# Mutating an antibody Fv against a bacterial DUF5678 protein

The starting design is an antibody Fv modelled against a bacterial DUF5678 domain-containing protein, with its heavy-chain loops forming most of the interface. All structures and effects here come from computation, not from experiment.

Target sequence: MYKTKFSNDEYFRKNFTELVNKYGGLWIAIAGGKKVMVGPKHMLSEMFKKARKKFPGDTPLISPIPKKEEIQCIL

Starting design: VH: QVQLVQSGAEVKKPGASVKVSCKASGYTSDASPINWVRQAPGQGLEWMGWIIQVVGVANYAQKVQGRVTMTADTSTSTAYMDLRSLRSDDTAVYYCARLNHYLIGDKLYLYAVWGQGTTVTVSS VL: DIVMTQTPLSLSVTPGQPASISCKSSQSRLDSHGDLDFYWYLQKPGQPPQLLIYEASNRASGVPDRFSGSGSGTDFTLKISRVEAEDVGIYYCMQDYRTRWTFGQGTKVEIK

In silico complex, binder last:
Amino acid sequence: MYKTKFSNDEYFRKNFTELVNKYGGLWIAIAGGKKVMVGPKHMLSEMFKKARKKFPGDTPLISPIPKKEEIQCIL
Amino acid sequence: QVQLVQSGAEVKKPGASVKVSCKASGYTSDASPINWVRQAPGQGLEWMGWIIQVVGVANYAQKVQGRVTMTADTSTSTAYMDLRSLRSDDTAVYYCARLNHYLIGDKLYLYAVWGQGTTVTVSS
Amino acid sequence: DIVMTQTPLSLSVTPGQPASISCKSSQSRLDSHGDLDFYWYLQKPGQPPQLLIYEASNRASGVPDRFSGSGSGTDFTLKISRVEAEDVGIYYCMQDYRTRWTFGQGTKVEIK
Repeated sequence: MYKTKFSNDEYFRKNFTELVNKYGGLWIAIAGGKKVMVGPKHMLSEMFKKARKKFPGDTPLISPIPKKEEIQCIL
Repeated sequence: QVQLVQSGAEVKKPGASVKVSCKASGYTSDASPINWVRQAPGQGLEWMGWIIQVVGVANYAQKVQGRVTMTADTSTSTAYMDLRSLRSDDTAVYYCARLNHYLIGDKLYLYAVWGQGTTVTVSS
Repeated sequence: DIVMTQTPLSLSVTPGQPASISCKSSQSRLDSHGDLDFYWYLQKPGQPPQLLIYEASNRASGVPDRFSGSGSGTDFTLKISRVEAEDVGIYYCMQDYRTRWTFGQGTKVEIK
């Protein structure tokens, strides 16, 4: 039996550099291994609801996307 | 329900290093950062930095830049804070903390989870 | 650098009376989308901090309604409508700017 949620973490990890470049300073909701919504912090409720509606069996990954200048550690 | 459980107290000499662990129990959470905050005896709270565990990316407070490394092991849901070249003024309680979002009905809430603290004493 | 200044640094309050704590930021820091990233914490003796208020005015889950937060720009206030013995501790304001946290120096609240 395997966890069904590994794809959300993998999406964020694989796409992190692009997300920083395009959406730094915003938040992302990931569900079903896909980007569901990107938006400002005050939209988190809508983003959470959309992810849950679209993928009801999945726990959404919700994360801030740092700006490039906020990153001080090299992976 | 998420809890943050930290490693035990440490006594160190100046010039040594300390590595504090912070293990999440409960759900693997959203990717909200794990923050590290310290509090010297009788003093206020001082932010040290954060790590986004899922990608291993960190951001450090200027005062500890160059002496601190924050890492994570996602297979064990454990974050680490390694502080090097210890000085007596690094004596403090070290906390990990995270802000969690959750939805009840149509309303989004925020709550904070703080570890119990790890006392680090640096003395000759 | 942002400096968060709390006043007063210490309060001694008769049980059942109101209390008010002010926090001033050296710079106004709304994010690019107008969000207020301002928080109040209570640290009871021997415990880690507990979140009371987020986004200047929202009570965290389980926080009694006698606690209220207000303010904007650089000036923020925490009010306790009726102080109880369990409210004793050190109150910290905090600003979260671009994921960096800055704390005020703390306000100790005691019962007379």

Binder residues carry H: for the heavy chain or L: for the light chain, and unprefixed residues belong to the target. Numbering is sequential along each chain, without an antibody scheme.

CDR-H1 lies along the target strand from Leu61 to Pro64. CDR-H2 covers Phe12, Phe16 and Pro66 and hydrogen-bonds to Glu70 and Gln72. In CDR-H3, H:His101 rests against Trp27 and Leu44, while H:Leu103 and H:Leu108 meet the helix bearing Phe48. CDR-L1 gathers polar and acidic side chains around Lys41.

Each mutant is made from, and compared with, the best design so far, called the working design.

## H:Asp30Ser, H:Pro33Asp and H:Val54Ala

The predicted effect is negative. H:Ser30 gives up packing on Ile62, H:Asp33 loses the proline's contact with Pro64, and H:Ala54 no longer reaches Phe12. Less nonpolar contact is a plausible cause, though no single mutation can be blamed.

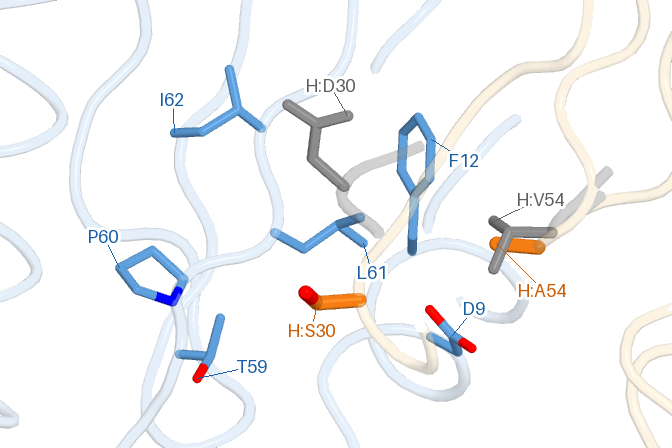
H:Val54Ala and H:Asp30Ser, with old side chains in gray, new ones in orange, and target residues including Asp9, Phe12 and Ile62 in blue. Throughout, dashed lines are the polar contacts of just the one model drawn; the text follows the consensus of the predictions, so the two can differ.

## H:Val54Pro, L:Asp35Leu and L:Arg98His

Together these have a neutral predicted effect, so the starting design stays. H:Pro54 loses Phe12 and a backbone hydrogen bond to Arg13, L:Leu35 leaves Lys41 and His42, and L:His98 lacks the salt bridge to Glu69. New contacts from L:Leu36 and L:Asp96 to Lys41 may compensate.

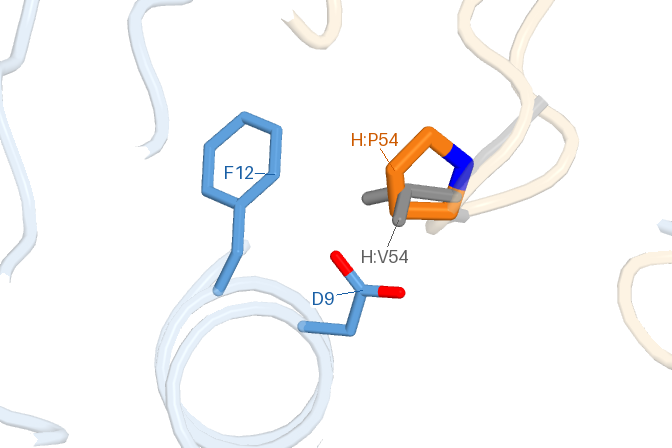
H:Val54Pro beside Asp9 and Phe12.

## H:Ala58Thr

The predicted effect is positive, and this mutant becomes the working design. Alanine and threonine make the same backbone-to-backbone hydrogen bond with Gln72, so the contacts do not explain the gain. Threonine's preference for an extended backbone might steady that pairing.

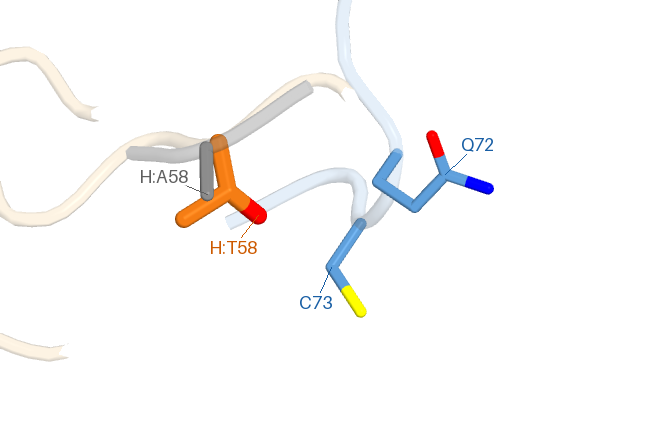
H:Ala58Thr with Gln72 and Cys73.

## H:Gly56Ser, H:Asp106Leu and L:Asp35Trp

Here the predicted effect is strongly negative. H:Ser56, like the glycine, only grazes the target. H:Leu106 loses a backbone hydrogen bond to Ser45 and packing on Lys49, while L:Trp35 still touches Lys41 but drops the hydrogen bonds to it and His42. Replacing both aspartates with hydrophobic residues probably suits this lysine-bearing surface poorly.

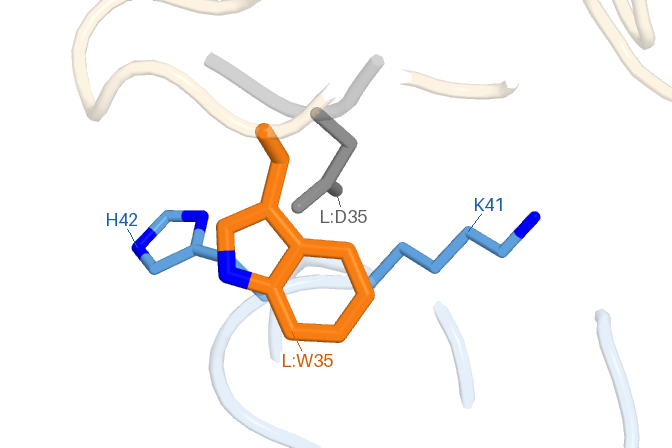
L:Asp35Trp near Lys41 and His42, with the old binder overlaid on the new pose.

## H:Ser32Val and H:Val57Glu

This pair has a strongly negative predicted effect. H:Val32 remains marginal to the interface, and H:Glu57 takes over the valine's contacts with Phe16 and Ile71. The binder shifts, and H:Leu108 comes off Phe48. Pressing a carboxylate against nonpolar residues strips away its water, which may contribute.

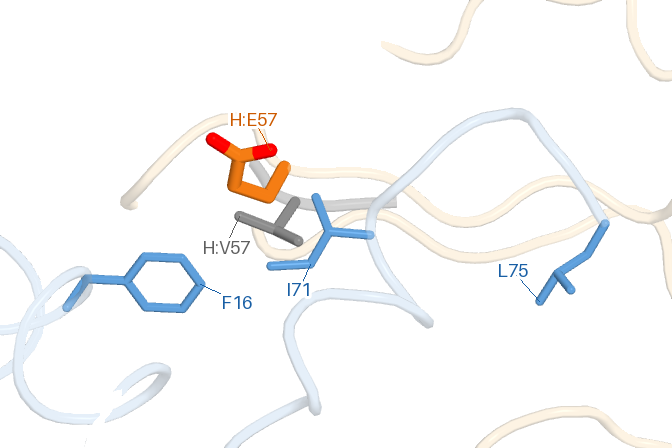
H:Val57Glu among Phe16, Ile71 and Leu75.

## H:Trp50Leu and L:Asp35Glu

The effect is predicted to be negative. H:Leu50 loses the tryptophan's contact with Pro66, and L:Glu35 holds His42 but releases Lys41. Aromatic rings pack well against proline, so the missing indole may matter, although the two changes are not separated.

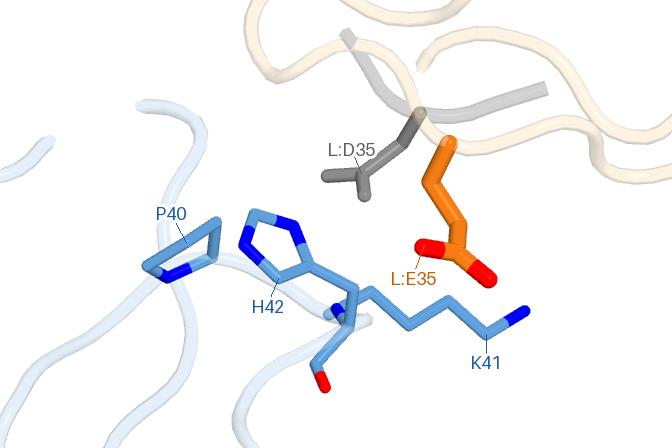
L:Asp35Glu beside Pro40, Lys41 and His42.

## H:Leu103Tyr and L:Asp35Leu

A negative effect is predicted. H:Tyr103 keeps Phe48 and Arg52 but loses Lys49. L:Leu35 again disengages while L:Leu36 picks up Lys41 and His42. Because L:Asp35Leu also appears in a neutral mutant, suspicion falls on the bulkier tyrosine, though the backgrounds differ.

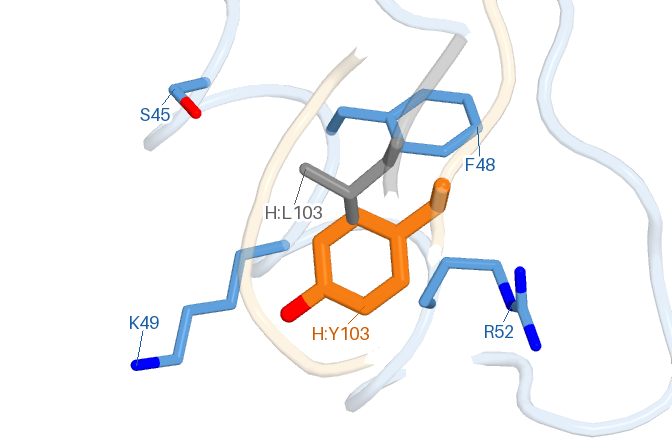
H:Leu103Tyr with Ser45, Phe48, Lys49 and Arg52.

## H:Ala31Ile

On its own, this mutation has a negative predicted effect. Alanine touches Leu61, whereas isoleucine also reaches Asp9, Phe12 and Ser63. The added contacts do not account for the decline; a branched side chain may simply crowd the site.

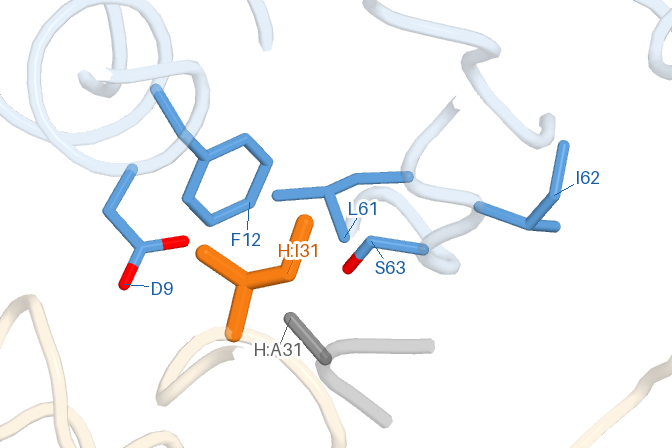
H:Ala31Ile near Asp9, Phe12, Leu61 and Ser63, with the old binder overlaid on the new pose.

## H:Asp30Glu and L:Arg98Phe

The predicted effect is neutral, and neither mutation is kept. H:Glu30 gains a backbone hydrogen bond to Asp9, where the aspartate had no lasting contact, but brings two negative charges together. L:Phe98 replaces a like-charge approach to Lys67 with packing, while H:Asn59 loses packing on Glu70. These gains and costs may cancel.

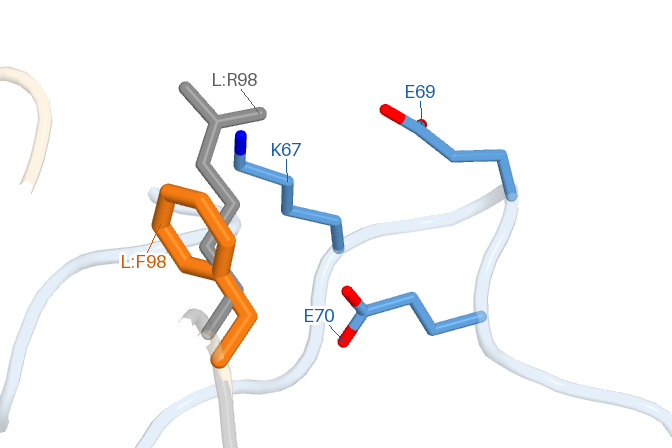
L:Arg98Phe beside Lys67, Glu69 and Glu70.

## H:Tyr27Ser and H:His101Val

For this mutant the predicted effect is strongly negative. H:Ser27 loses the tyrosine's packing on Thr59, and H:Val101 touches Ile62 instead of Trp27 and Leu44. Valine lacks the reach and flat face of a ring, which may be costly here, but both mutations remove an aromatic side chain.

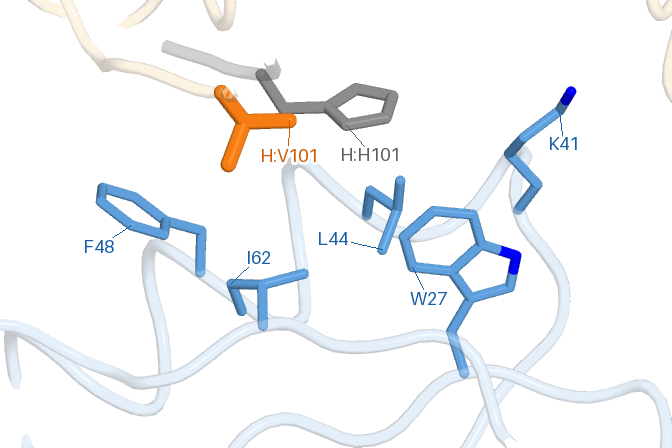
H:His101Val with Trp27, Leu44 and Ile62.

## H:Tyr27Gln, H:Asp30Ala and H:Ser32His

A positive effect is predicted, and all three join H:Ala58Thr in the working design. H:Gln27 leaves Thr59, H:Ala30 gains a backbone hydrogen bond to Asp9, and H:His32 bonds to the backbone of Ile62, a residue that serine only brushed. L:Glu55 also forms a salt bridge with Lys41.

Reaching Asp9 without a negative charge may help, but the credit belongs to the set. Since H:Tyr27 is dispensable here, H:His101Val looks the likelier cause of the previous decline.

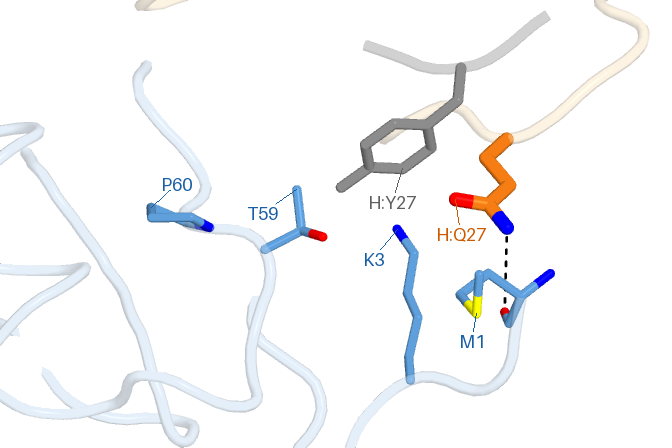
H:Tyr27Gln with Met1, Lys3, Thr59 and Pro60.

## H:Ser29Gln

The prediction is essentially unchanged, so serine stays. Glutamine exchanges a hydrogen bond to Asp9 for one to the Pro60 backbone, plus packing on Leu61. With the backbone of H:Ala31 picking up Asp9, the trade appears even.

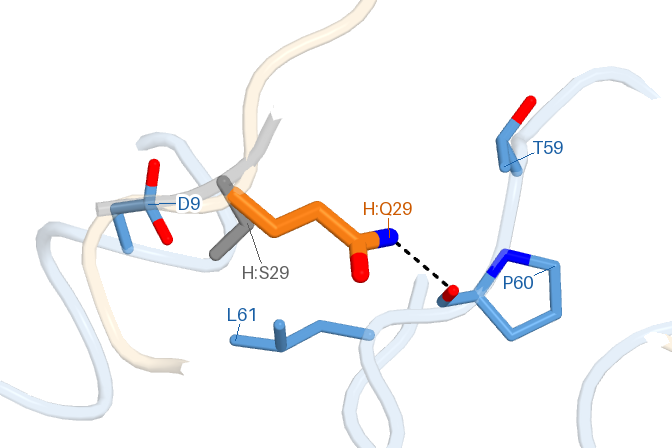
H:Ser29Gln near Asp9, Thr59, Pro60 and Leu61.

## H:His101Phe

This substitution's predicted effect is negative. Phenylalanine keeps Trp27 and Leu44 and adds Ile62. Elsewhere new backbone hydrogen bonds form, but packing on Asp9, Lys49 and Glu70 is lost. A ring alone seems insufficient, perhaps because histidine's polarity also helps.

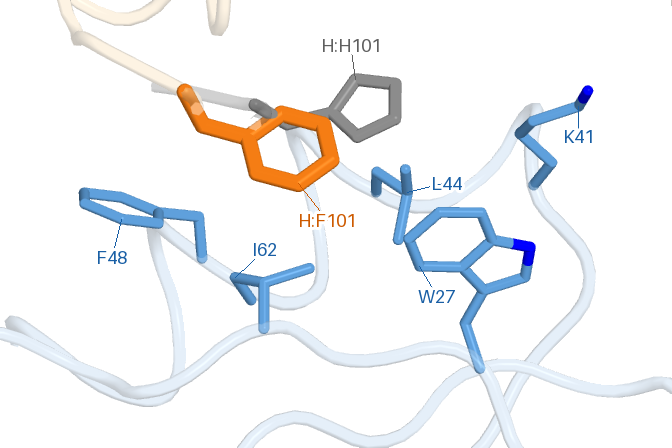
H:His101Phe among Trp27, Lys41, Leu44, Phe48 and Ile62.

## L:His33Tyr

The predicted effect is neutral, leaving the working design as it is. Tyrosine keeps Pro40 and swaps His42 for Leu26, suggesting that either ring fits this spot.

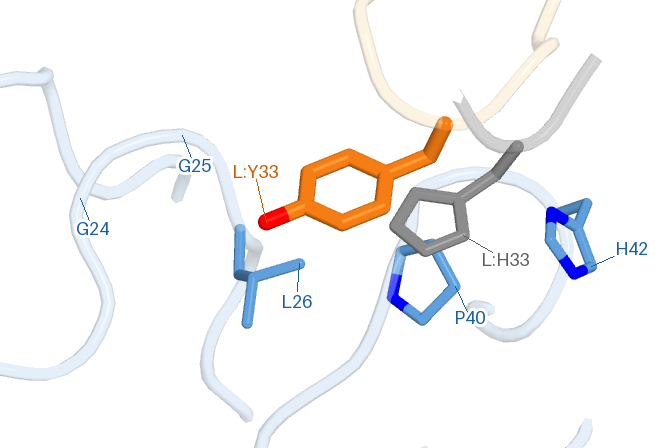
L:His33Tyr beside Leu26, Pro40 and His42.

## H:Asn59Pro and L:His33Gln

A strongly negative effect is predicted. H:Pro59 loses the hydrogen bonds to Glu70 and Gln72, and its neighbours H:Thr58 and H:Tyr60 lose theirs to Gln72. L:Gln33 moves from Pro40 and His42 to Leu26. Proline restricts the backbone and cannot donate a hydrogen bond, so it probably disrupts this whole segment, though the light-chain mutation may contribute.

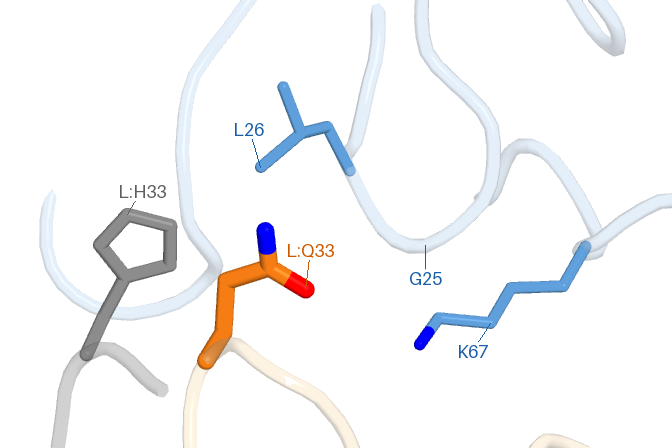
L:His33Gln with Gly25, Leu26 and Lys67, with the old binder overlaid on the new pose.

## H:Gly56Asp, H:Leu103Thr and H:Gly105Gln

The combined predicted effect is strongly negative. H:Leu103 spans Ser45, Phe48, Lys49 and Arg52, whereas threonine retains only Phe48. H:Asp56 and H:Gln105 lose the glycines' faint contacts, and the salt bridge from H:Asp106 to Lys49 breaks. Poorer coverage of the helix is a likely cost, and replacing glycines may also strain the loops.

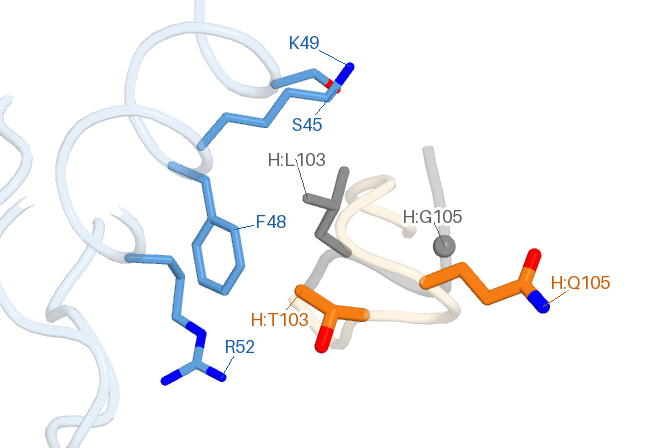
H:Leu103Thr and H:Gly105Gln beside Ser45, Phe48, Lys49 and Arg52.

## H:Val57Ala and H:His101Tyr

The predicted effect is positive, and both mutations are kept. H:Ala57 holds Phe16 but releases Ile71 and Ile74, while H:Thr58 gains a backbone pairing with Cys73. H:Tyr101 keeps Trp27 and Leu44 and adds Lys41, although CDR-H3 loses some packing on Lys49 and Arg52.

A preference for a ring with a polar group would fit histidine, valine, phenylalanine and tyrosine alike. However, the smaller H:Ala57 could also help by letting the backbones approach.

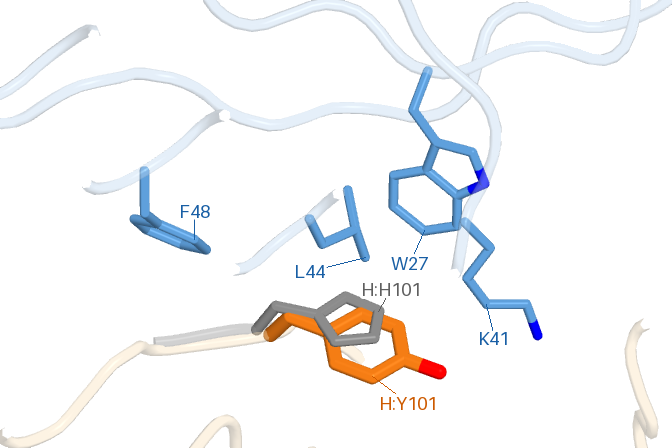
H:His101Tyr among Trp27, Lys41, Leu44 and Phe48.

## The resulting design

The best design overall carries H:Tyr27Gln, H:Asp30Ala, H:Ser32His, H:Val57Ala, H:Ala58Thr and H:His101Tyr, with the light chain unchanged. Relative to the start, the predicted effect is strongly positive, and the interface is modelled with confidence.

Final design: VH: QVQLVQSGAEVKKPGASVKVSCKASGQTSAAHPINWVRQAPGQGLEWMGWIIQVVGATNYAQKVQGRVTMTADTSTSTAYMDLRSLRSDDTAVYYCARLNYYLIGDKLYLYAVWGQGTTVTVSS VL: DIVMTQTPLSLSVTPGQPASISCKSSQSRLDSHGDLDFYWYLQKPGQPPQLLIYEASNRASGVPDRFSGSGSGTDFTLKISRVEAEDVGIYYCMQDYRTRWTFGQGTKVEIK

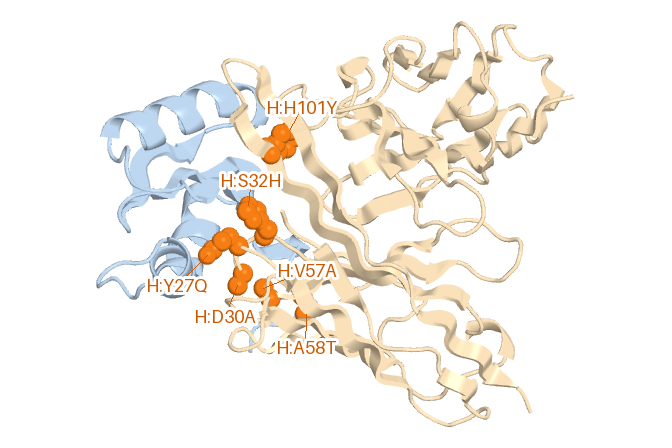
The final complex, with the target in pale blue, the binder in pale orange, and side chains that differ from the start as orange spheres.

## What this target wants from a binder

Against Trp27 and the helix from Lys41 to Arg52, the predictions favor a polar aromatic at H:101, leucines at H:103 and H:108, and an aspartate at H:106 near Lys49. The best model also pairs Lys41 with L:Asp37 and L:Glu55, although these, like H:Leu108, are never mutated.

In CDR-H2, they favor tryptophan at H:50 over Pro66, a small nonpolar residue at H:57 against Phe16, and H:Thr58 and H:Asn59 hydrogen-bonded along Glu70 to Cys73. In CDR-H1, the favored combination has alanines at H:30 and H:31, with histidine at H:32 reaching the Ile62 backbone. Positions H:29, L:33 and L:98 appear more tolerant.

The predictions argue against isoleucine at H:31 and phenylalanine at H:101, even though each touches more of the target. With less certainty, because the evidence comes from combined mutations, they also disfavor negative charge at H:57, proline at H:59, valine at H:101, and threonine or tyrosine at H:103.